# Substitutions in a minibinder against a Corynebacterium LmbE family protein

The target was an LmbE family protein from Corynebacterium.

Target sequence: MERELLKPEEIERVLVVVAHPDDAEYGLSVAVNNFTAAGKEVGYLLLTAGEAGICDMEPAKTKTLRADEQRSACAEVGVEHLTILNFPDGEMEYGLEVRKAVAKEIREFKPDTVAVINFEFRASWGINHIDHRITGEAVVDAIRDTDNPWTHRDLSEQPWKADRLLISGSANPTHRLLVSEDDIQAGVRSLEQHKVYLEALPDHPKPADFIPAMVEGEGAEKYLSLQVVNM

Starting binder: HKLTPDEKQLEKAKKELRILLGMAKFYRLTPAGLIRMVESFSKRLDKEFGGLPEIVKKLIEKFIDLISQFDVLTEEAFEKMDSFVRNFN

Structure prediction before any mutation:
């Protein structure tokens, strides 16, 4: 399978939209650092605070903790713009409210590119998390919504057209992004900021073991695979 | 029945390798990527255990050999790799 080299000259402003804290740090953040290191602007929108993600900690405490960890994770990859919404972790419902929330951020941030993680119904051996599926589907619909002045008319933000969607972890990658060792290590450090969350997963691979394994190639040239969809 | 220290370390290594396989499948790692992840995991485990028991070294070496036989990690390849880890003694 031959993947086209991603040429980043048309990518200047990227909005990452994911469901939970840490979702972007499992691979996509390597690309994020590649973009920010090249002087592009990246913002993050999280639809939930991940408040249900630590079973022995109260959701209100978890929400504050994970917001701080996500802010630190963003800093490691050069992201200053972070918005965390309050859709219920594990209990998201697809609808106009989720679409409108994404549309609002798109119109406000004005990205040429929106990035998500894999939202296919079936993961390779099982069913993808409902929050991931809802998030990805809402982003696809919101990108179309934002260009239409008659959709979400109660928003004060003006229509905006995002040109493309990037999907990390897709079963159907179309492009490869040349990444540096610095990008890979920034991805490692970014995931490592989720300290308390990762302590709850002691049997999982460490960030330093996992992140470099996601990158392909031999010798000096390393690549991250992405699916690119022109919107 | 009590497990010896080596048996406990083997069971820990097997458990973690099976989780690692699940992540490799979900994130669609290549054989080369999976080998790199297993090698990095092995080095970290060696530090944690203060030296890998011989049985764990053998598990990891044979596992890497198995991965290297695949050009592409298909569903069948993952089934073979998971079965190998589960049944290793």
């Amino acid at each position: 399978m031959e993947r086209e080299l991603l040429k980043p000259e048309e990518i200047e402003r990227v909005l990452v939209v994911v469901a939970h804290p840490d979702d972007a740090e499992y691979g996509l953040s390597v690309a994020v650092n590649n973009f920010t290191a090249a002087g592009k602007e990246v913002g993050y929108l999280l639809l939930t605070a991940g408040e249900a993600g630590i079973c022995d900690m109260e959701p209100a405490k978890t929400k504050t903790l994970r917001a701080d960890e996500q802010r630190s994770a963003c800093a490691e990859v050069g992201v200053e713009h972070l918005t965390i919404l309050n859709f219920p972790d594990g209990e998201m419902e697809y609808g106009l409210e989720v679409r409108k929330a994404v549309a609002k951020e798109i119109r406000e941030f004005k990205p040429d590119t929106v990035a998500v993680i894999n939202f296919e119904f079936r993961a390779s051996w099982g069913i993808n998390h409902i929050d991931h599926r809802i998030t990805g589907e809402a982003v696809v619909d919101a990108i179309r919504d934002t260009d239409n002045p008659w959709t979400h008319r109660d928003l004060s933000e003006q229509p905006w057209k995002a040109d493309r969607l990037l999907i990390s972890g897709s079963a159907n990658p179309t492009h490869r992004l040349l990444v540096s060792e610095d990008d890979i290590q920034a991805g490692v450090r970014s995931l490592e900021q989720h300290k308390v969350y990762l302590e709850a997963l002691p049997d999982h691979p460490k960030p330093a073991d996992f992140i470099p394994a996601m990158v392909e190639g031999e010798g000096a040239e390393k690549y991250l695979s992405l699916q690119v969809v022109n919107m | 029945h009590k497990l010896t220290p080596d048996e406990k370390q083997l069971e820990k290594a097997k458990k973690e390798l099976r989780i690692l396989l699940g992540m490799a499948k979900f994130y669609r790692l290549t054989p080369a990527g999976l080998i790199r992840m297993v090698e990095s995991f092995s080095k970290r485990l060696d530090k944690e255990f203060g030296g890998l028991p011989e049985i764990v070294k053998k598990l990891i070496e044979k596992f890497i050999d198995l991965i290297s036989q695949f050009d592409v990690l298909t569903e069948e390849a993952f089934e073979k790799m998971d079965s190998f880890v589960r049944n290793f003694n």

All structures and binding outcomes here were predicted by computation, and none was measured.

## K15R/F41I/D82G

The binder's Lys15, in helix 1, formed a salt bridge with target Asp203. Its Phe41 grazed target Asp209, and its Asp82 made no lasting contact. Computed binding was tighter with K15R/F41I/D82G, which became the baseline.

Arg15 kept the bridge, while Ile41 and Gly82 had no stable partners. Elsewhere, binder Lys12 gained a bridge to Asp203 and binder Met37 reached target Pro205, though binder Arg44 lost its bridge to Asp209. No single substitution could be credited.

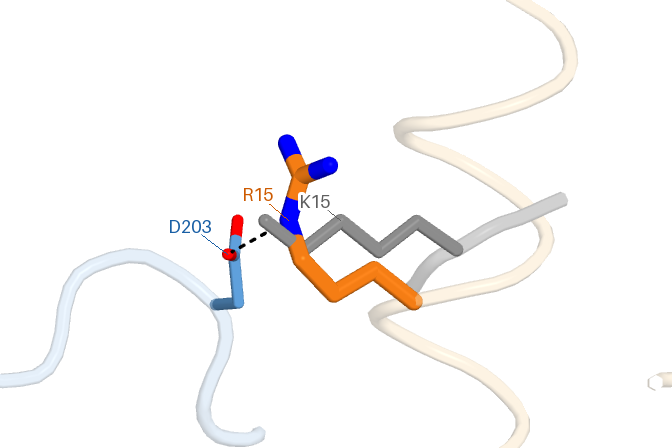
K15R beside target Asp203, with the old side chain gray, the new one orange and the target's residues blue. Only one of the repeated predictions is pictured each time, with dashes for its possible hydrogen bonds; a bond that most other predictions lack is treated as absent in the text.

## F26T/Y27W

In helix 1, binder Phe26 rested on target Ile117, and binder Tyr27 on target Tyr26, Gly27, Phe210 and Met214. The model said F26T/Y27W greatly weakened the interface, so it was dropped.

No reliable bound arrangement emerged. Threonine may have covered too little surface, or tryptophan may have crowded the hydrophobic patch.

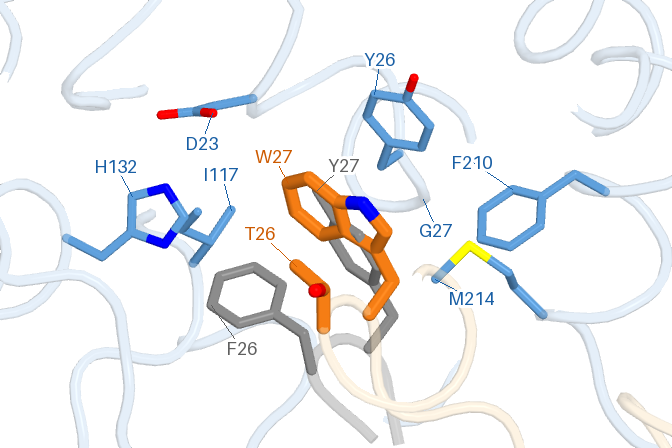
F26T/Y27W among target residues including Tyr26, Ile117, Phe210 and Met214.

## I19T/R28G

Ile19, in binder helix 1, lay against target Asp203 and His204. Arg28, in the following loop, touched target Gly169, Ser170 and Ala171. Versus the baseline, I19T/R28G was predicted to bind far worse and was discarded.

The binder could not be placed with confidence. Both substitutions removed side-chain surface, and glycine may also have loosened the loop.

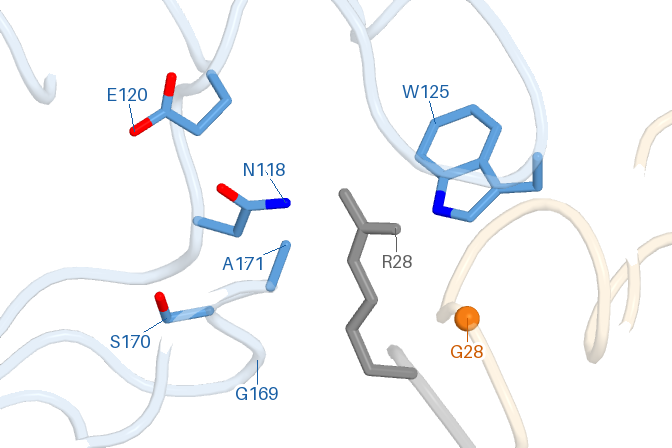
R28G near target Glu120, Gly169, Ser170 and Ala171.

## R28F/R44W

Binder Arg28 lined the target's Gly169–Ala171 loop, while Arg44, in binder helix 2, met target Lys206. R28F/R44W worsened predicted binding sharply, and the baseline stood.

The complex was too uncertain to interpret. Rigid aromatic rings were plausibly poor replacements for flexible, charged chains at these polar sites.

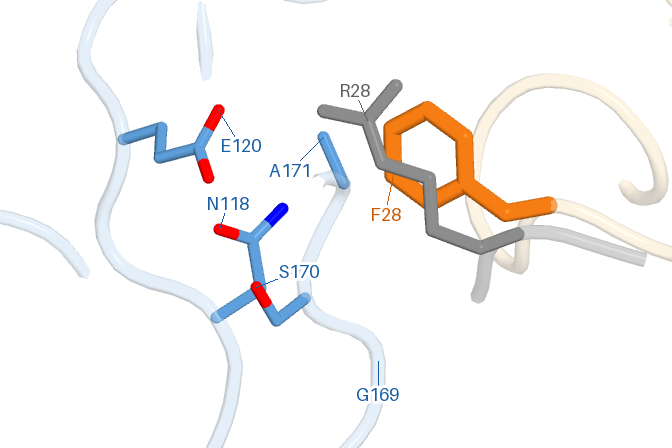
R28F with target Asn118, Glu120 and Gly169–Ala171.

## G22L/F26I/E75D

Binder Gly22 brushed target Trp125, binder Phe26 contacted target Ile117, and Glu75, in binder helix 4, skimmed target Arg122 and Ser124. G22L/F26I/E75D was highly unfavorable for modelled binding and was not kept.

There was no dependable complex to inspect. Leucine may have lacked room, or the lost aromatic ring may have mattered.

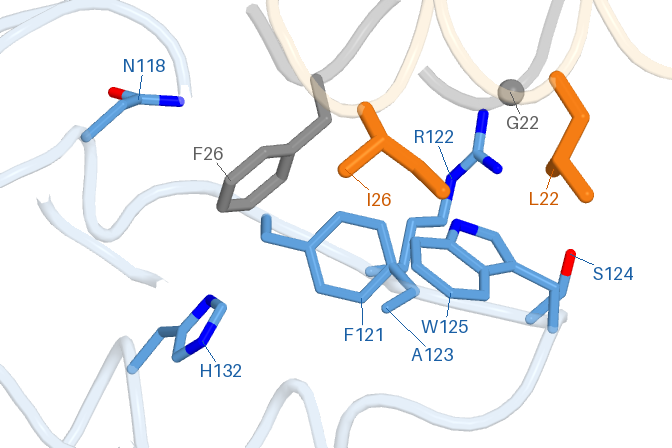
G22L and F26I near target Asn118, Phe121–Trp125 and His132.

## I19M/R28G

The binder's Ile19 touched target Asp203 and His204, and its Arg28 touched target Gly169–Ala171. Given I19M/R28G, the binder was expected to bind far worse, leaving the baseline unchanged.

Its position on the target was again unresolved. Sharing R28G with an earlier variant made glycine a suspect, but both variants also altered position 19.

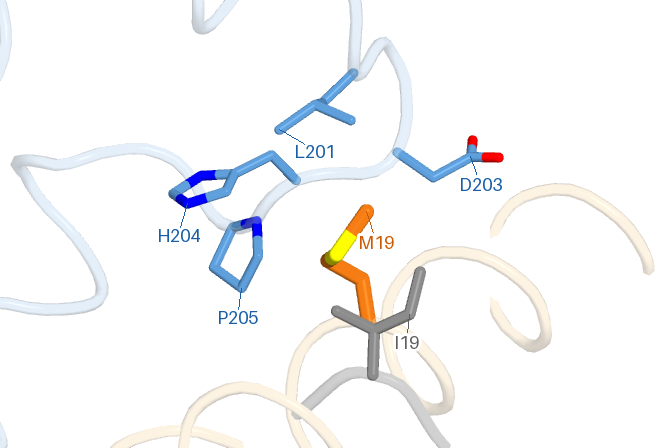
I19M beside target Leu201, Asp203, His204 and Pro205.

## E16N/L21F/E75I

Glu16, in binder helix 1, pressed against the similarly charged target Asp203. The binder's Leu21 had no consistent partner, and its Glu75 only just reached target Arg122 and Ser124. Computation gave weaker binding for E16N/L21F/E75I, which was set aside.

Asn16 hardly met Asp203, Phe21 found no stable contact, and Ile75 leaned on Ser124. Binder Lys12 lost its bridge to Asp203. Reduced contact there, or the other substitutions, may have outweighed any relief of repulsion.

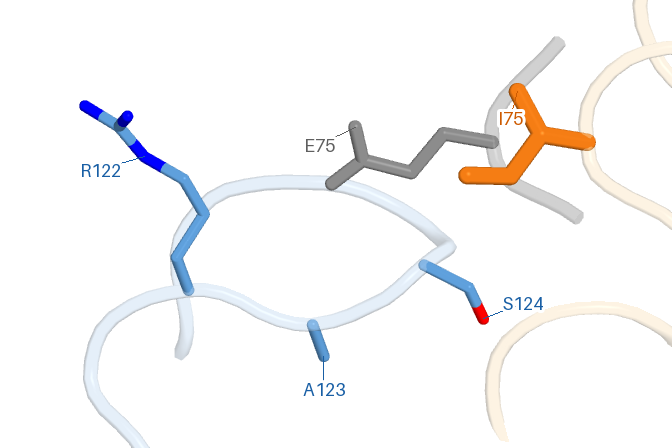
E75I next to target Arg122, Ala123 and Ser124.

## I19L

This variant changed only binder Ile19, the neighbor of target Asp203 and His204. According to the model, I19L weakened the interface severely, so isoleucine stayed.

No trustworthy contacts were available to explain it. Leucine matches isoleucine in size but branches differently, suggesting that shape mattered here and hydrophobicity alone was insufficient.

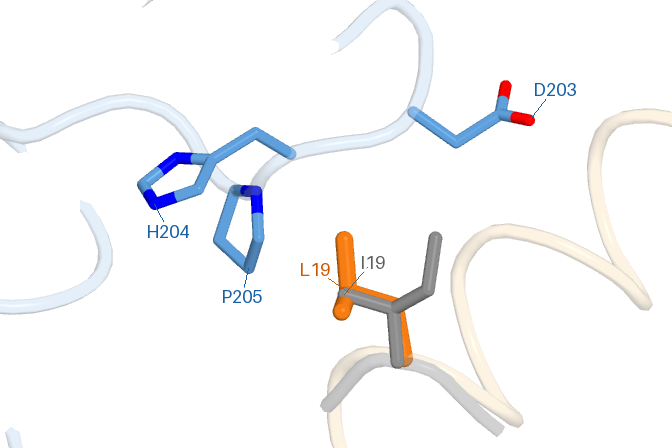
I19L with target Asp203, His204 and Pro205.

## E16V

Binder Glu16 still held its negative charge close to target Asp203. Compared with the baseline, E16V was predicted to bind far better, and it was carried forward.

Val16 remained against Asp203. The binder's Leu20 and Ile41 gained contact with target Pro205 and Asp209, respectively, and its Arg44 regained the Asp209 bridge, although its Lys12 lost the Asp203 bridge. Valine probably removed repulsion while preserving packing. Asparagine, tested alongside other substitutions, had removed the charge but kept little contact.

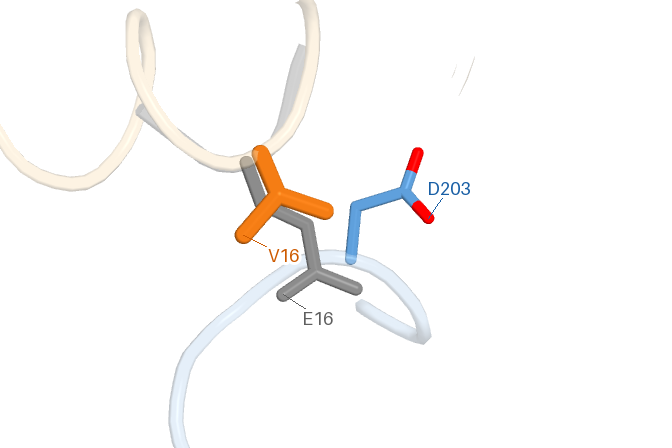
E16V beside target Asp203.

## K25A/R28H

Lys25, in binder helix 1, lay on target Trp125. Binder Arg28 now formed a salt bridge with target Glu120, hydrogen-bonded to the target's Gly169 backbone and touched its Ser170 and Ala171. K25A/R28H improved predicted binding and joined the baseline.

Ala25 nestled against target Ser124 and Trp125. His28 retained the packing and hydrogen-bonded to Glu120 and the Ala171 backbone. Binder Phe26 also reached target Asn128, and binder Arg36 bridged to target Glu216. Compact side chains may have fitted these loops better, though neither substitution was tested alone.

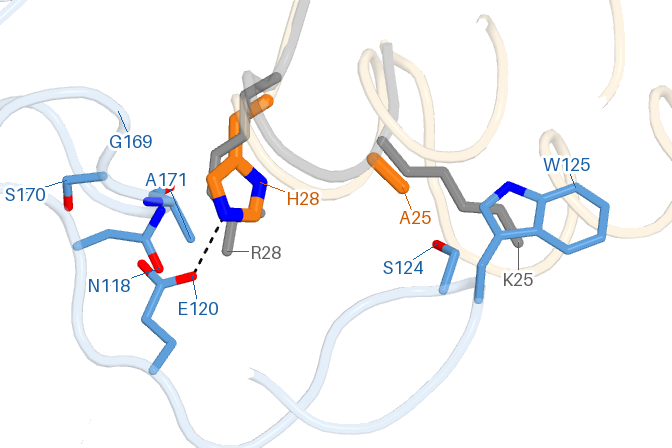
K25A/R28H with target Glu120, Ser124, Trp125 and Gly169–Ala171.

## I19Y

Binder Ile19 continued to contact target Asp203 and His204. I19Y was unfavorable for computed binding and was not retained.

Tyr19 kept both partners and added target Pro205, which binder Leu20 lost. Binder Lys12 gained bonds to target Pro202 and Asp203, and binder Phe26 met target Ile117. These contacts did not readily explain the decline.

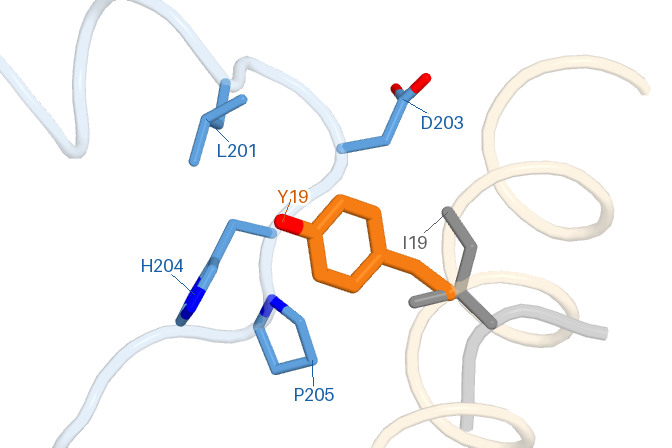
I19Y near target Leu201, Asp203, His204 and Pro205.

## Y27F/R44N

Binder Tyr27 sat against target Tyr26, Phe210 and Met214, while binder Arg44 touched target Lys206 and bridged to target Asp209. With Y27F/R44N, the binder was expected to bind much worse, so both original residues stayed.

Phe27 kept the same partners, but Asn44 made only a hydrogen bond to Asp209. Target Glu216 lost its hydrogen bond with binder Thr30 and its salt bridge with binder Arg36. Losing arginine's charge and reach was a plausible cause, though the missing tyrosine hydroxyl could also have contributed.

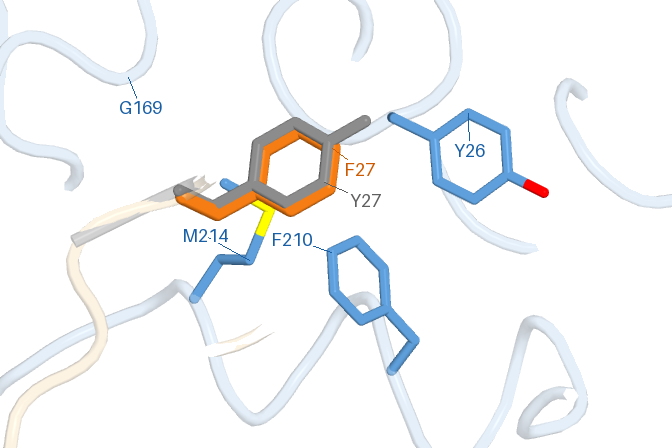
Y27F among target Tyr26, Gly169, Phe210 and Met214.

## L21V/T30V

Binder Leu21 now touched target Trp125, and Thr30, in the binder's loop, hydrogen-bonded to target Glu216. Computed binding was weaker for L21V/T30V, and the baseline held.

Both valines kept their neighbors, but Val30 could not make the hydrogen bond, and binder Arg36 lost its Glu216 bridge. Despite gains elsewhere, depriving that carboxylate of polar partners may have been costly.

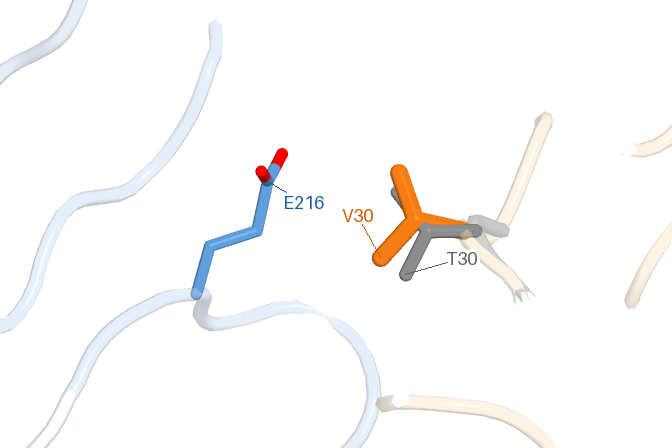
T30V beside target Glu216.

## G22S/S40A

Binder Gly22 had no persistent contact, whereas Ser40, in binder helix 2, hydrogen-bonded to target Asp209. The model indicated that G22S/S40A weakened the interface, and it was left behind.

Ser22 grazed target Trp125, and Ala40 touched Asp209 without bonding. Binder Leu29 lost target Ala213, and the binder's Thr30 and Arg36 lost their bonds to target Glu216. The Ser40 hydroxyl may have anchored this region, or position 22 may have needed glycine's small size.

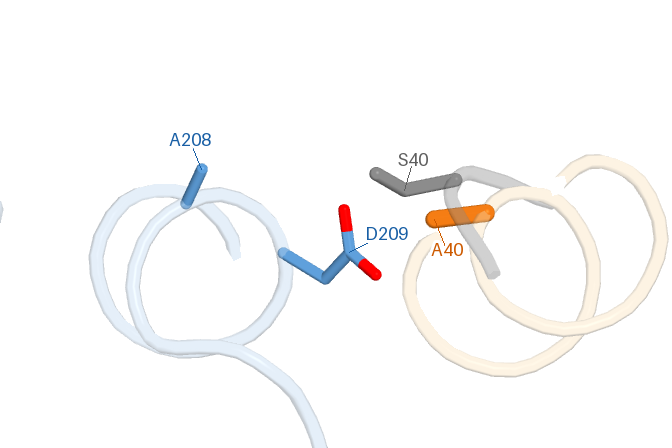
S40A next to target Ala208 and Asp209.

## I19Q/L20A

Binder Ile19 contacted target Asp203 and His204, and binder Leu20 leaned on target Pro205. Against the baseline, I19Q/L20A was predicted to bind better, and it was adopted.

Gln19 preserved the packing and added a hydrogen bond to His204, while Ala20 scarcely reached Pro205. Binder Lys12 bonded to target Pro202 and Asp203. Binder Arg36 gained a hydrogen bond to the backbone of target Ala213, a residue that binder Met37 no longer touched. Glutamine's amide may have suited this polar loop, perhaps with alanine making room, but their effects were not separated.

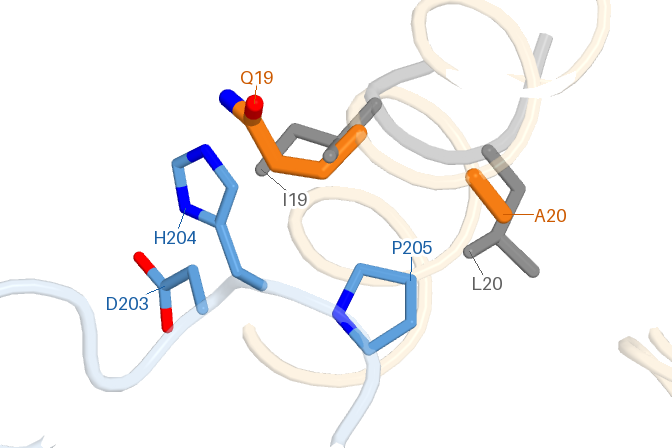
I19Q/L20A with target Asp203, His204 and Pro205.

## The combined substitutions

The best design carried K15R/E16V/I19Q/L20A/K25A/R28H/F41I/D82G. Its interface was confidently modelled, and its predicted binding was far better than the starting binder's.

Final sequence: HKLTPDEKQLEKAKRVLRQALGMAAFYHLTPAGLIRMVESISKRLDKEFGGLPEIVKKLIEKFIDLISQFDVLTEEAFEKMGSFVRNFN

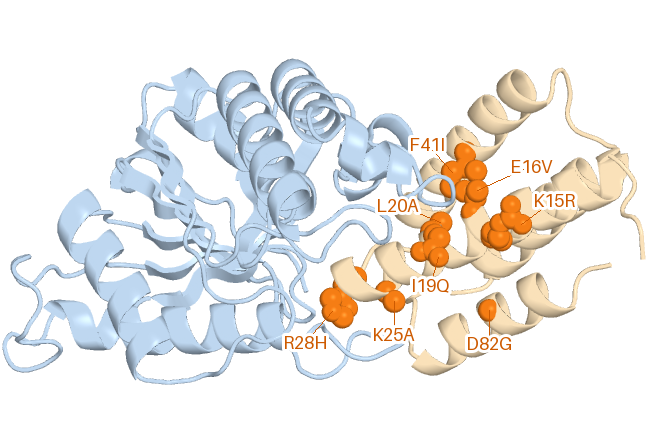
The final complex, with the target pale blue, the binder pale orange and side chains that differ from the start as orange spheres.

## What this target wants from a binder

Around target Asp203 and His204, the predictions favored positive charges at binder positions 12 and 15, valine at 16, and glutamine at 19 paired with alanine at 20. The binder's Met23, Tyr27, Leu29 and Met37 supplied hydrophobic cover around target Tyr26, Phe210 and Met214, while its Leu21, Ala25 and Phe78 met target Trp125.

The favored design also gave the target's other acids polar partners: histidine at binder position 28 for Glu120, threonine at 30 and arginine at 36 for Glu216, and serine at 40 and arginine at 44 for Asp209.

The predictions argued most directly against glutamate at binder position 16 and leucine or tyrosine at 19. Combined substitutions also suggested caution about enlarging the binder's Gly22, replacing its aromatics at 26 and 27, putting glycine or phenylalanine at 28, or removing the hydroxyls at 30 and 40 or the charge at 44.